The surface this nanobody covers is built mostly from helices, with a short loop among them. It offers a patch of leucine, methionine and phenylalanine side chains, along with several charged residues. The target is a SWIM zinc finger protein from Desulfallas thermosapovorans, or possibly one domain of it. All structures and mutation effects here are computed predictions, not measurements.

The target's sequence: MLRRLLGKVDDGRFGRALAGMQAGWQWECKERKAGYVEGYVKHGSKQYMVVIERRGRGGTARCSCEDAVKRGVLCKHIAFAAMSELGLAAAARSAHRQLQVLGR

The starting nanobody: EVQLQASGGGFVQPGGSLRLSCAASGSLADLLVVGWFRQAPGKEREFVSAIRLSSNGISYYADSVKGRFTISRDNSKNTVYLQMNSLRAEDTATYYCAPIFDPAALRNPSYWGQGTQVTVSS

Structure prediction before any mutation:
Amino acid sequence: MLRRLLGKVDDGRFGRALAGMQAGWQWECKERKAGYVEGYVKHGSKQYMVVIERRGRGGTARCSCEDAVKRGVLCKHIAFAAMSELGLAAAARSAHRQLQVLGR
Amino acid sequence: EVQLQASGGGFVQPGGSLRLSCAASGSLADLLVVGWFRQAPGKEREFVSAIRLSSNGISYYADSVKGRFTISRDNSKNTVYLQMNSLRAEDTATYYCAPIFDPAALRNPSYWGQGTQVTVSS
């Protein structure tokens, strides 16, 4: 779901999502369940709702920002949310591996 | 899952060059993006460069390294490279490569593999 969605993000918006990471954007997940993720991309006083849903083998996404609403595109906020969710999953796998190695 | 290992660091004079390697334990095709990060003693880890592993392989750079560093890949070797030219003392750091660079995940020590030391000194 998330990987296929990120693959569809154009290079310019992907680059702006990376810039958001450097600018201290935050992802706050409100709900996570099978095939569904909802939350907010936050920077300063601005926040944008992002919803990602499984659709067949891939996914659909929406965001409350003007770029997504007016253009119907996978915006920089959707890309940032998807990267953040993939990063959280990778971190969780790494923590489990560390516990197994340390016997904790 | 695909693990990444950074290597190729060393000692170099200001103005010199080094090429770092980020070798994958499996296929690079299983990754969407590989990023390079660095951390100097007493400083926070910072973004250096990233490459999308889609068919186009578009590259991204932090402003501090634009025009001096070039990220590339060789799919036949399952390796991403960072060519560092015109090196400066402020480029001295441990360099890491990672498949995903979400700030929250990047704070977890188990997310990062072993880094490679780059020391630029006269």
């Amino acid at each position: 779901m998330l990987r296929r969605l990120l693959g569809k993000v154009d290079d310019g918006r992907f680059g702006r999502a990376l810039a958001g990471m450097q600018a201290g954007w935050q992802w706050e997940c409100k709900e996570r369940k099978a095939g569904y993720v909802e939350g907010y991309v936050k920077h300063g006083s601005k926040q944008y709702m992002v919803v990602i849903e499984r659709r067949g083998r891939g996914g659909t996404a929406r965001c409350s920002c003007e770029d997504a609403v007016k253009r119907g595109v996978l915006c920089k906020h959707i890309a940032f949310a998807a990267m953040s969710e993939l990063g959280l999953a990778a971190a969780a796998r790494s923590a489990h591996r560390q516990l197994q190695v340390l016997g904790r | 899952e695909v693990q990444l290992q950074a290597s190729g660091g060393g000692f170099v004079q200001p103005g010199g060059s080094l090429r770092l390697s980020c070798a994958a334990s499996g296929s690079l095709a299983d990754l969407l993006v590989v990023g390079w990060f660095r951390q100097a003693p007493g400083k926070e880890r910072e973004f250096v460069s990233a490459i999308r592993l889609s068919s186009n392989g578009i590259s991204y750079y932090a402003d501090s390294v634009k025009g001096r560093f070039t990220i590339s890949r060789d799919n036949s070797k399952n390796t991403v490279y960072l060519q560092m030219n015109s090196l400066r003392a402020e480029d001295t750091a441990t360099y890491y490569c990672a498949p995903i660079f979400d700030p929250a995940a990047l704070r977890n020590p188990s997310y990062w593999g072993q880094g490679t030391q780059v020391t630029v000194s006269s």

At the start, the binder's CDR1 loop meets target R3, L6 and F14, CDR2 gathers around target D11, and CDR3 reaches target M21, F80, S84 and G87. Each design mutates the baseline, meaning the best design so far.

## Positions 32, 58 and 110

What happens with L32V, I58T and S110D together? The design comes out ahead in the prediction and becomes the baseline. Binder V32 keeps leucine's contacts with target R3 and L6 and adds F14. Binder T58 still lies against target D11, now with a hydrogen bond that isoleucine cannot make. Position 110 loses only glancing contacts. The new interactions plausibly help, but their effects can't be separated.

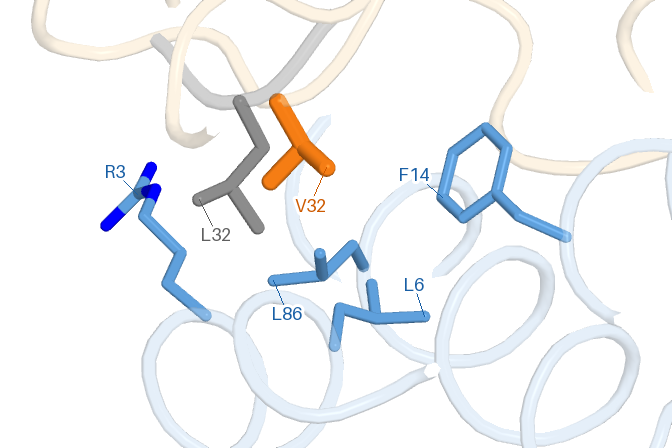
L32V beside target R3, L6 and F14, with the old side chain gray, the new one orange and target residues blue. Throughout, dashed lines are the polar contacts of just the one model drawn; a bond that most other predictions lack is treated as absent in the text.

## Positions 33 and 103

How do V33A and P103L fare? By the model, the pair is more likely to bind, and both carry forward. Binder A33 still meets target F14, while L103 keeps proline's contact with target M21 but loses F80. The pose shifts, bringing binder Y111 onto target A90 and taking binder D102 off target G87. The benefit may lie in this repositioning.

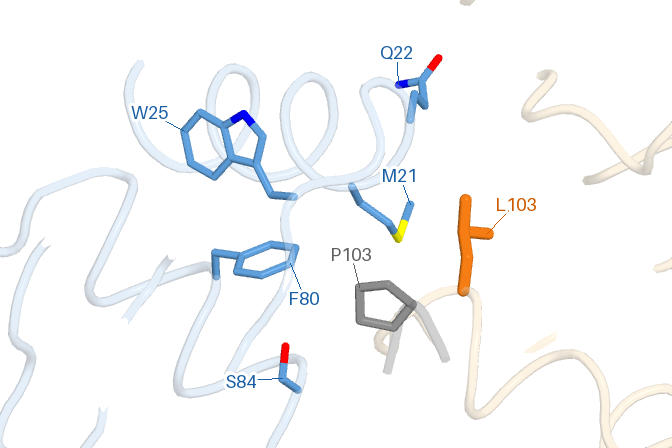
P103L near target M21, Q22 and F80.

## Arginine at 111

What does Y111R do in CDR3? The prediction is about level, so the baseline stays. Tyrosine rests on target A90 and A91, whereas arginine keeps only A90. The A91 contact appears to count for little.

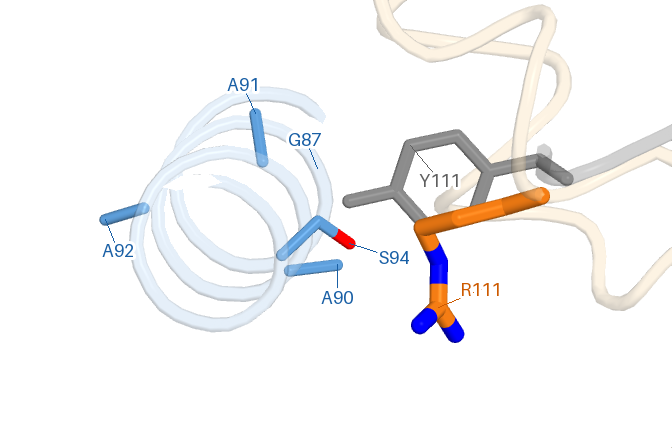
Y111R near target A90, A91 and S94.

## Threonine at 111

And Y111T? It is about as likely to bind, by the model, and tyrosine stays. The shorter threonine gives up target A90 and A91 and only grazes S94, suggesting that this position bears little of the load.

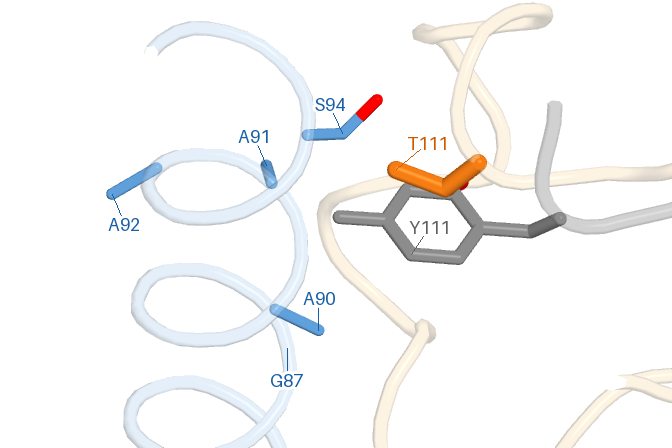
Y111T near target A90, A91 and S94.

## Phenylalanine at 104

What comes of A104F? This design finishes ahead in the prediction and is the new baseline. Alanine has no lasting contact, but the phenylalanine ring lies against target A17, L18, M21, F80, M83 and S84. Binder A105 also gains target L88, while binder Y111 leaves target A90. The credit belongs to this single mutation, probably because the ring covers a largely nonpolar patch spanning two helical stretches.

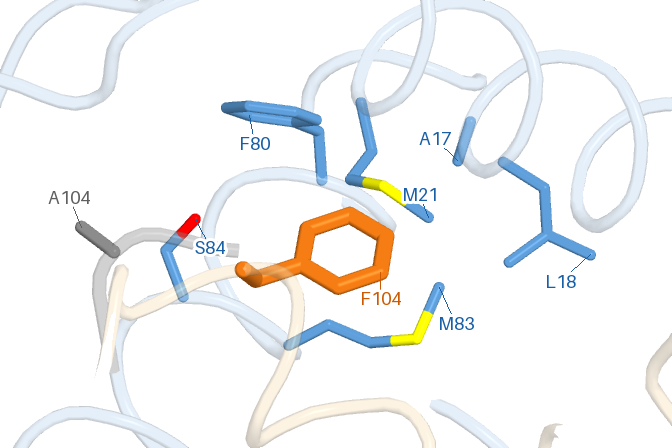
A104F among target L18, M21, F80 and M83, with the old binder laid onto the new pose.

## Positions 58, 103 and 104

Where do T58I, L103A and F104A leave the binder? It falls behind the baseline in the prediction. Binder I58 loses the hydrogen bond to target D11, A103 only brushes target M21, and A104 trades the ring's whole patch for a faint touch on target L88. The pose shifts too, and binder F101 loses target M83. Removing the ring probably hurts, though the other mutations may contribute.

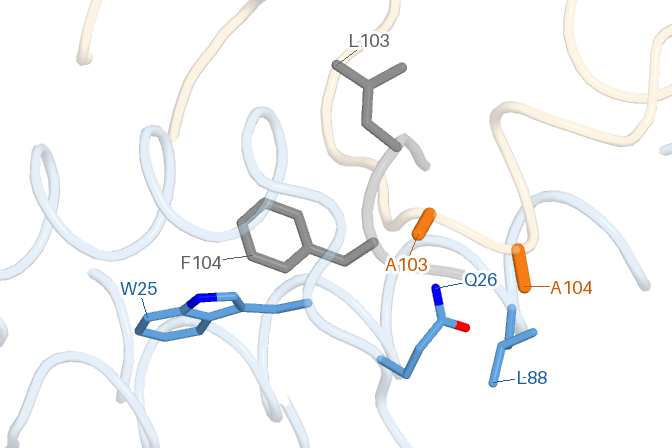
F104A and L103A with target W25, Q26 and L88, the old binder laid onto the new pose.

## Positions 52, 101 and 111

What about R52A, F101H and Y111E? The design is far less likely to bind, by the model, which cannot place it on the target with confidence. In the baseline, binder R52 forms a salt bridge with target D11, hydrogen-bonds to the backbone of L6 and V9, and leans on F14. Binder F101 covers target M83, L86, G87 and A90, and binder Y111 meets target S94. Alanine cannot supply arginine's bonds, and histidine is more polar than phenylalanine, but without a reliable pose the cause is uncertain.

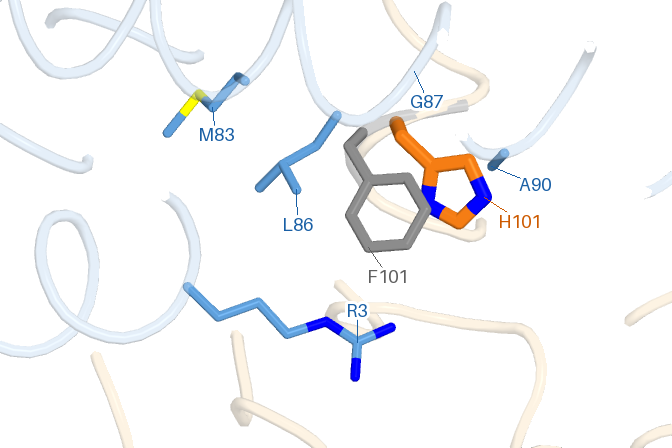
F101H with target M83, L86, G87 and A90.

## Serine at 107

Does R107S change anything? The prediction hardly moves, and the baseline keeps arginine. Neither side chain holds a steady contact with the target. Binder D30 loses its backbone hydrogen bond to target R3, apparently at little cost.

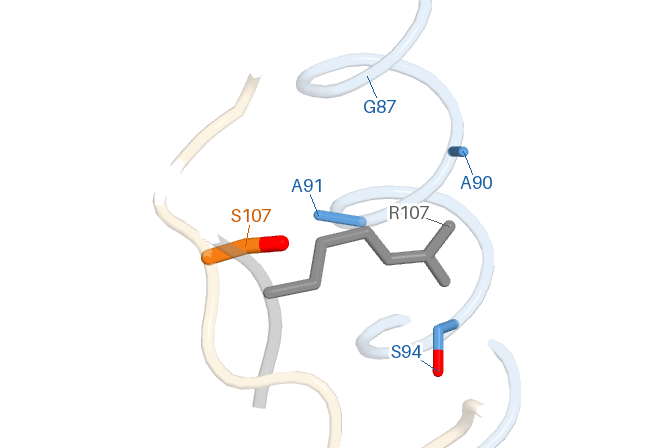
R107S with target A90, A91 and S94.

## Arginine at 103

How does L103R compare? It comes out behind in the prediction. Arginine still touches target M21, as leucine does, but the neighboring binder F104 loses target A17 and L18. A charged group may sit poorly beside this nonpolar patch and unsettle the ring.

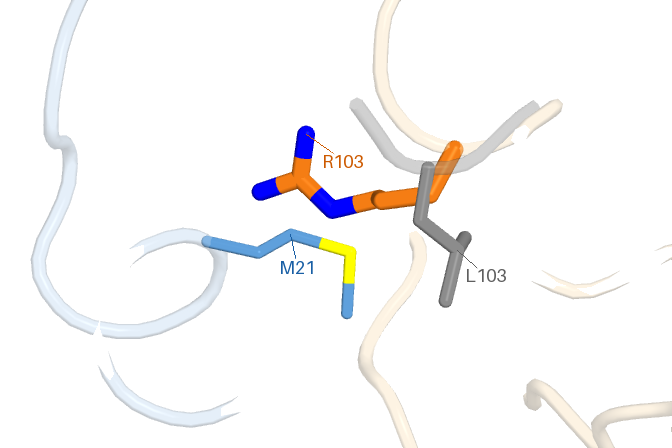
L103R beside target M21.

## Positions 32 and 107

What is the effect of V32A with R107H? By the model, binding becomes less likely. Binder V32 reaches target R3, L6 and F14, whereas alanine only skims R3. Position 107 still has no steady contact. Elsewhere, binder F101 loses target G87 and binder F104 loses target A17. Thinner packing at 32 is a reasonable explanation, although R107H may share the blame.

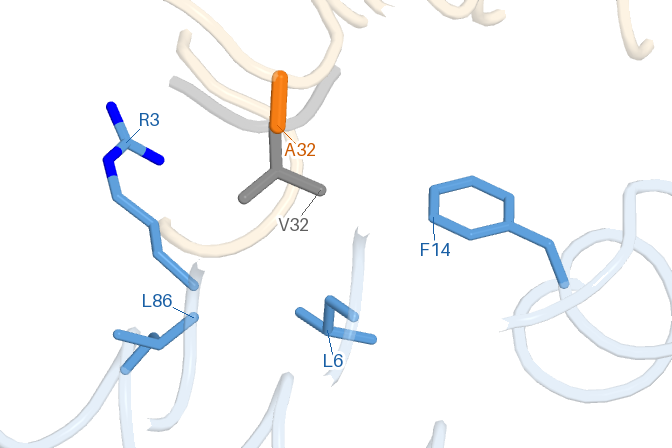
V32A near target R3, L6 and F14.

## Asparagine at 107

And R107N alone? It lands behind the baseline in the prediction. Like arginine, asparagine makes no lasting target contact. Binder F104 loses target A17 and L18, while binder F47 gains target M21. The effect may be indirect, and the contacts at 107 don't explain why asparagine differs from serine.

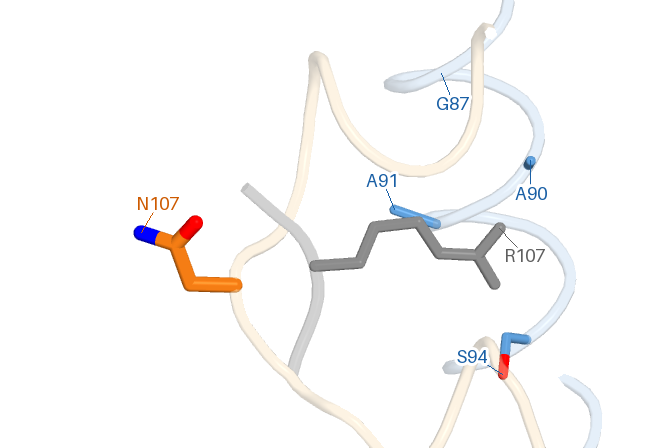
R107N with target A90, A91 and S94.

## Positions 52, 101 and 107

How do R52H, F101Y and R107T perform together? They come out far behind in the prediction. Binder H52 keeps target F14 but loses the D11 salt bridge and the backbone bonds to L6 and V9. Binder Y101 gains a hydrogen bond to target R3 and loses A90, while T107 has no steady partner. Histidine is shorter than arginine and usually neutral, so the missing polar network is the leading suspect.

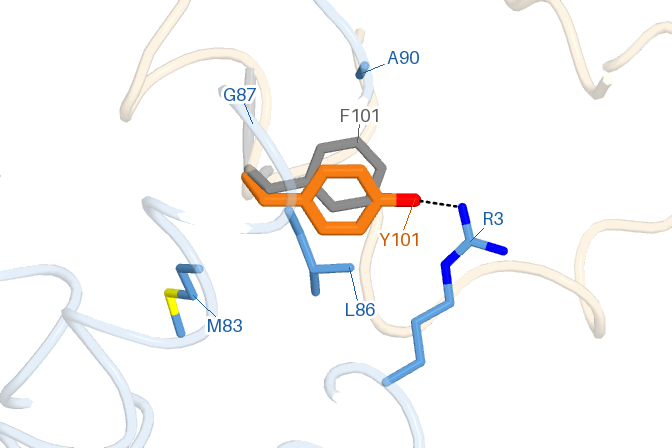
F101Y among target R3, M83, L86 and G87.

## Positions 103 and 104

What follows from L103W and F104Y? The model makes this pair less likely to bind. Binder W103 keeps target M21, but of phenylalanine's patch, Y104 retains only target S84. Tyrosine's hydroxyl may be costly to bury among nonpolar side chains, or the bulky tryptophan may crowd its neighbor out.

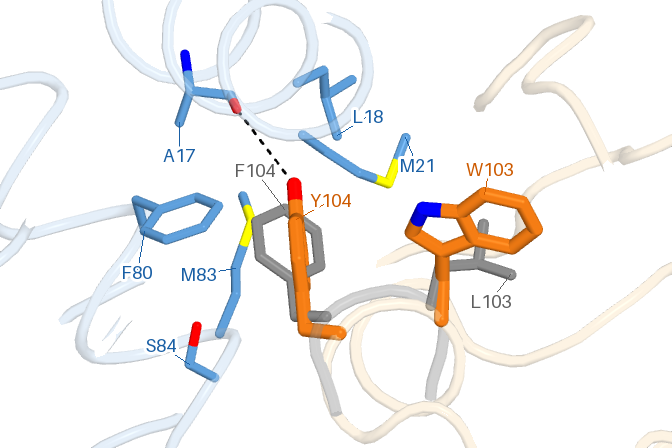
F104Y and L103W near target M21, F80, M83 and S84.

## Positions 32, 101 and 104

What do V32W, F101L and F104W produce? The prediction puts this design far behind. Binder W32 touches target R3 and G7 but loses L6 and F14, and binder L101 makes only faint contacts. Binder W104 leaves phenylalanine's patch for target G87 and L88. The tryptophans may be too large for these sites, while leucine may cover too little.

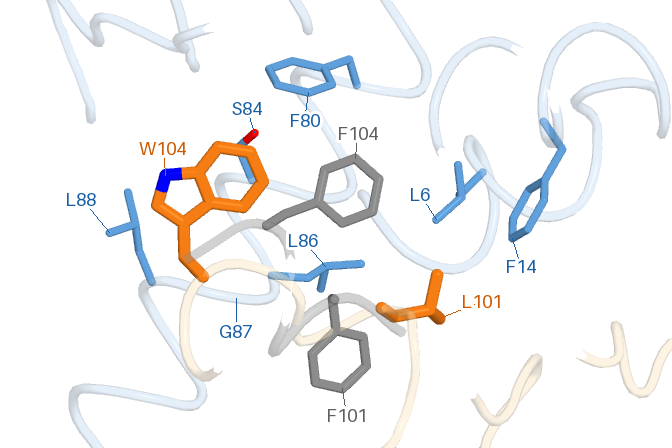
F104W and F101L with target F14, F80, G87 and L88.

## Methionines at 52 and 102

What if R52M is paired with D102M? Binding is far less likely, by the model. Binder M52 loses all of arginine's interactions and rests on target R3 instead, while position 102 loses only a light touch on target A90. The pose shifts, and the salt bridge from binder E1 to target R97 breaks. Methionine is long but lacks arginine's charge and hydrogen-bond donors, which again points to the network at 52.

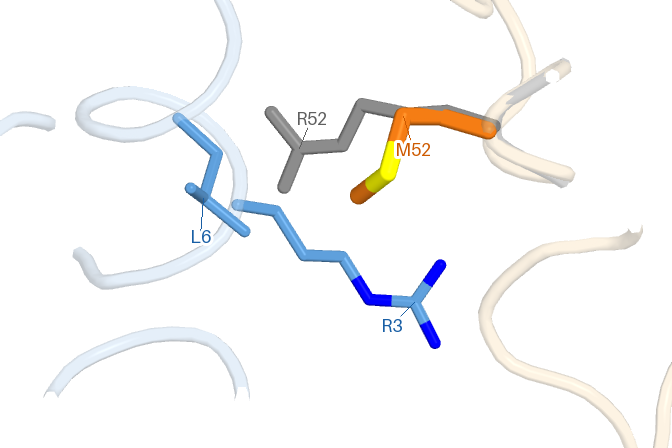
R52M near target R3 and L6, with the old binder laid onto the new pose.

## Positions 33 and 100

Where do A33M and I100V come out? They end up behind in the prediction. Binder M33 keeps target F14 and adds L18, which the shortened binder V100 now scarcely reaches. CDR3 contacts rearrange: among other changes, binder L103 loses target M21, and binder F104 swaps target A17 for Q22. Methionine may be intruding on space that CDR3 uses.

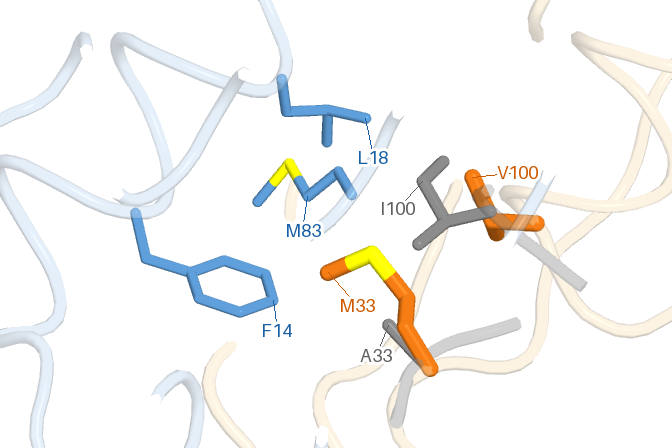
A33M and I100V beside target F14, L18 and M83.

## Serine at 58

What does T58S do? It leaves the design less likely to bind, by the model. Serine keeps both the hydrogen bond and the packing with target D11, so the local contacts don't explain the result. Farther away, binder E1, F101 and L103 lose target R93, G87 and M21, respectively. Threonine's methyl group may help steady the pose.

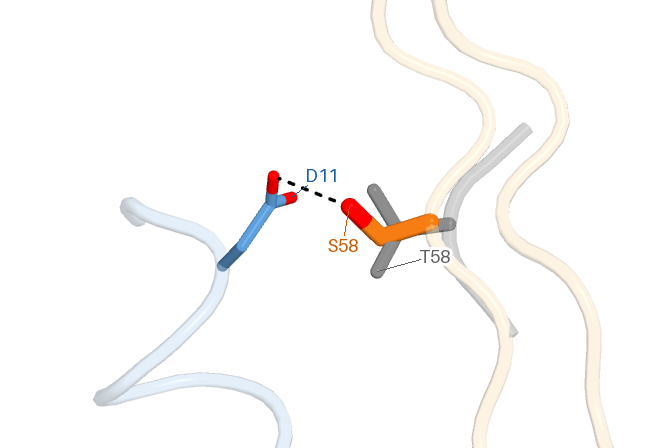
T58S beside target D11.

## What the predictions favor

The best design is the baseline reached with A104F, which also carries L32V, V33A, I58T, P103L and S110D. It comes out far ahead of the start in the prediction, with a confidently modelled interface.

Its sequence: EVQLQASGGGFVQPGGSLRLSCAASGSLADLVAVGWFRQAPGKEREFVSAIRLSSNGTSYYADSVKGRFTISRDNSKNTVYLQMNSLRAEDTATYYCAPIFDLFALRNPDYWGQGTQVTVSS

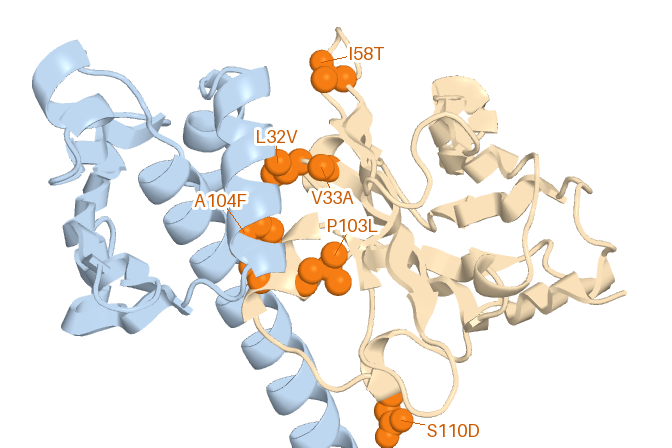
The whole final complex, with the target pale blue, the binder pale orange and side chains that differ from the start as orange spheres.

The predictions favor a binder that pairs a polar anchor with well-fitted nonpolar packing. The anchor forms around target D11, where binder R52 supplies a salt bridge and bonds to nearby backbone, and binder T58 and Y60 add hydrogen bonds. Threonine is preferred to serine at 58. Every design that replaces R52 falls far behind, though none changes it alone.

For packing, the clearest preference is phenylalanine at binder 104, against target L18, M21, F80 and M83. Beside it, leucine at 103 does better than arginine. Combined mutations also suggest keeping phenylalanine at 101, valine at 32 and a small residue at 33.

Binder position 111 tolerates arginine or threonine, at least before F104 arrives, while 107 calls for care despite having no steady contact. The changes to avoid, by these predictions, are removing the arginine at 52, putting a positive charge at 103, and replacing V32 or F104 with something much smaller or bulkier.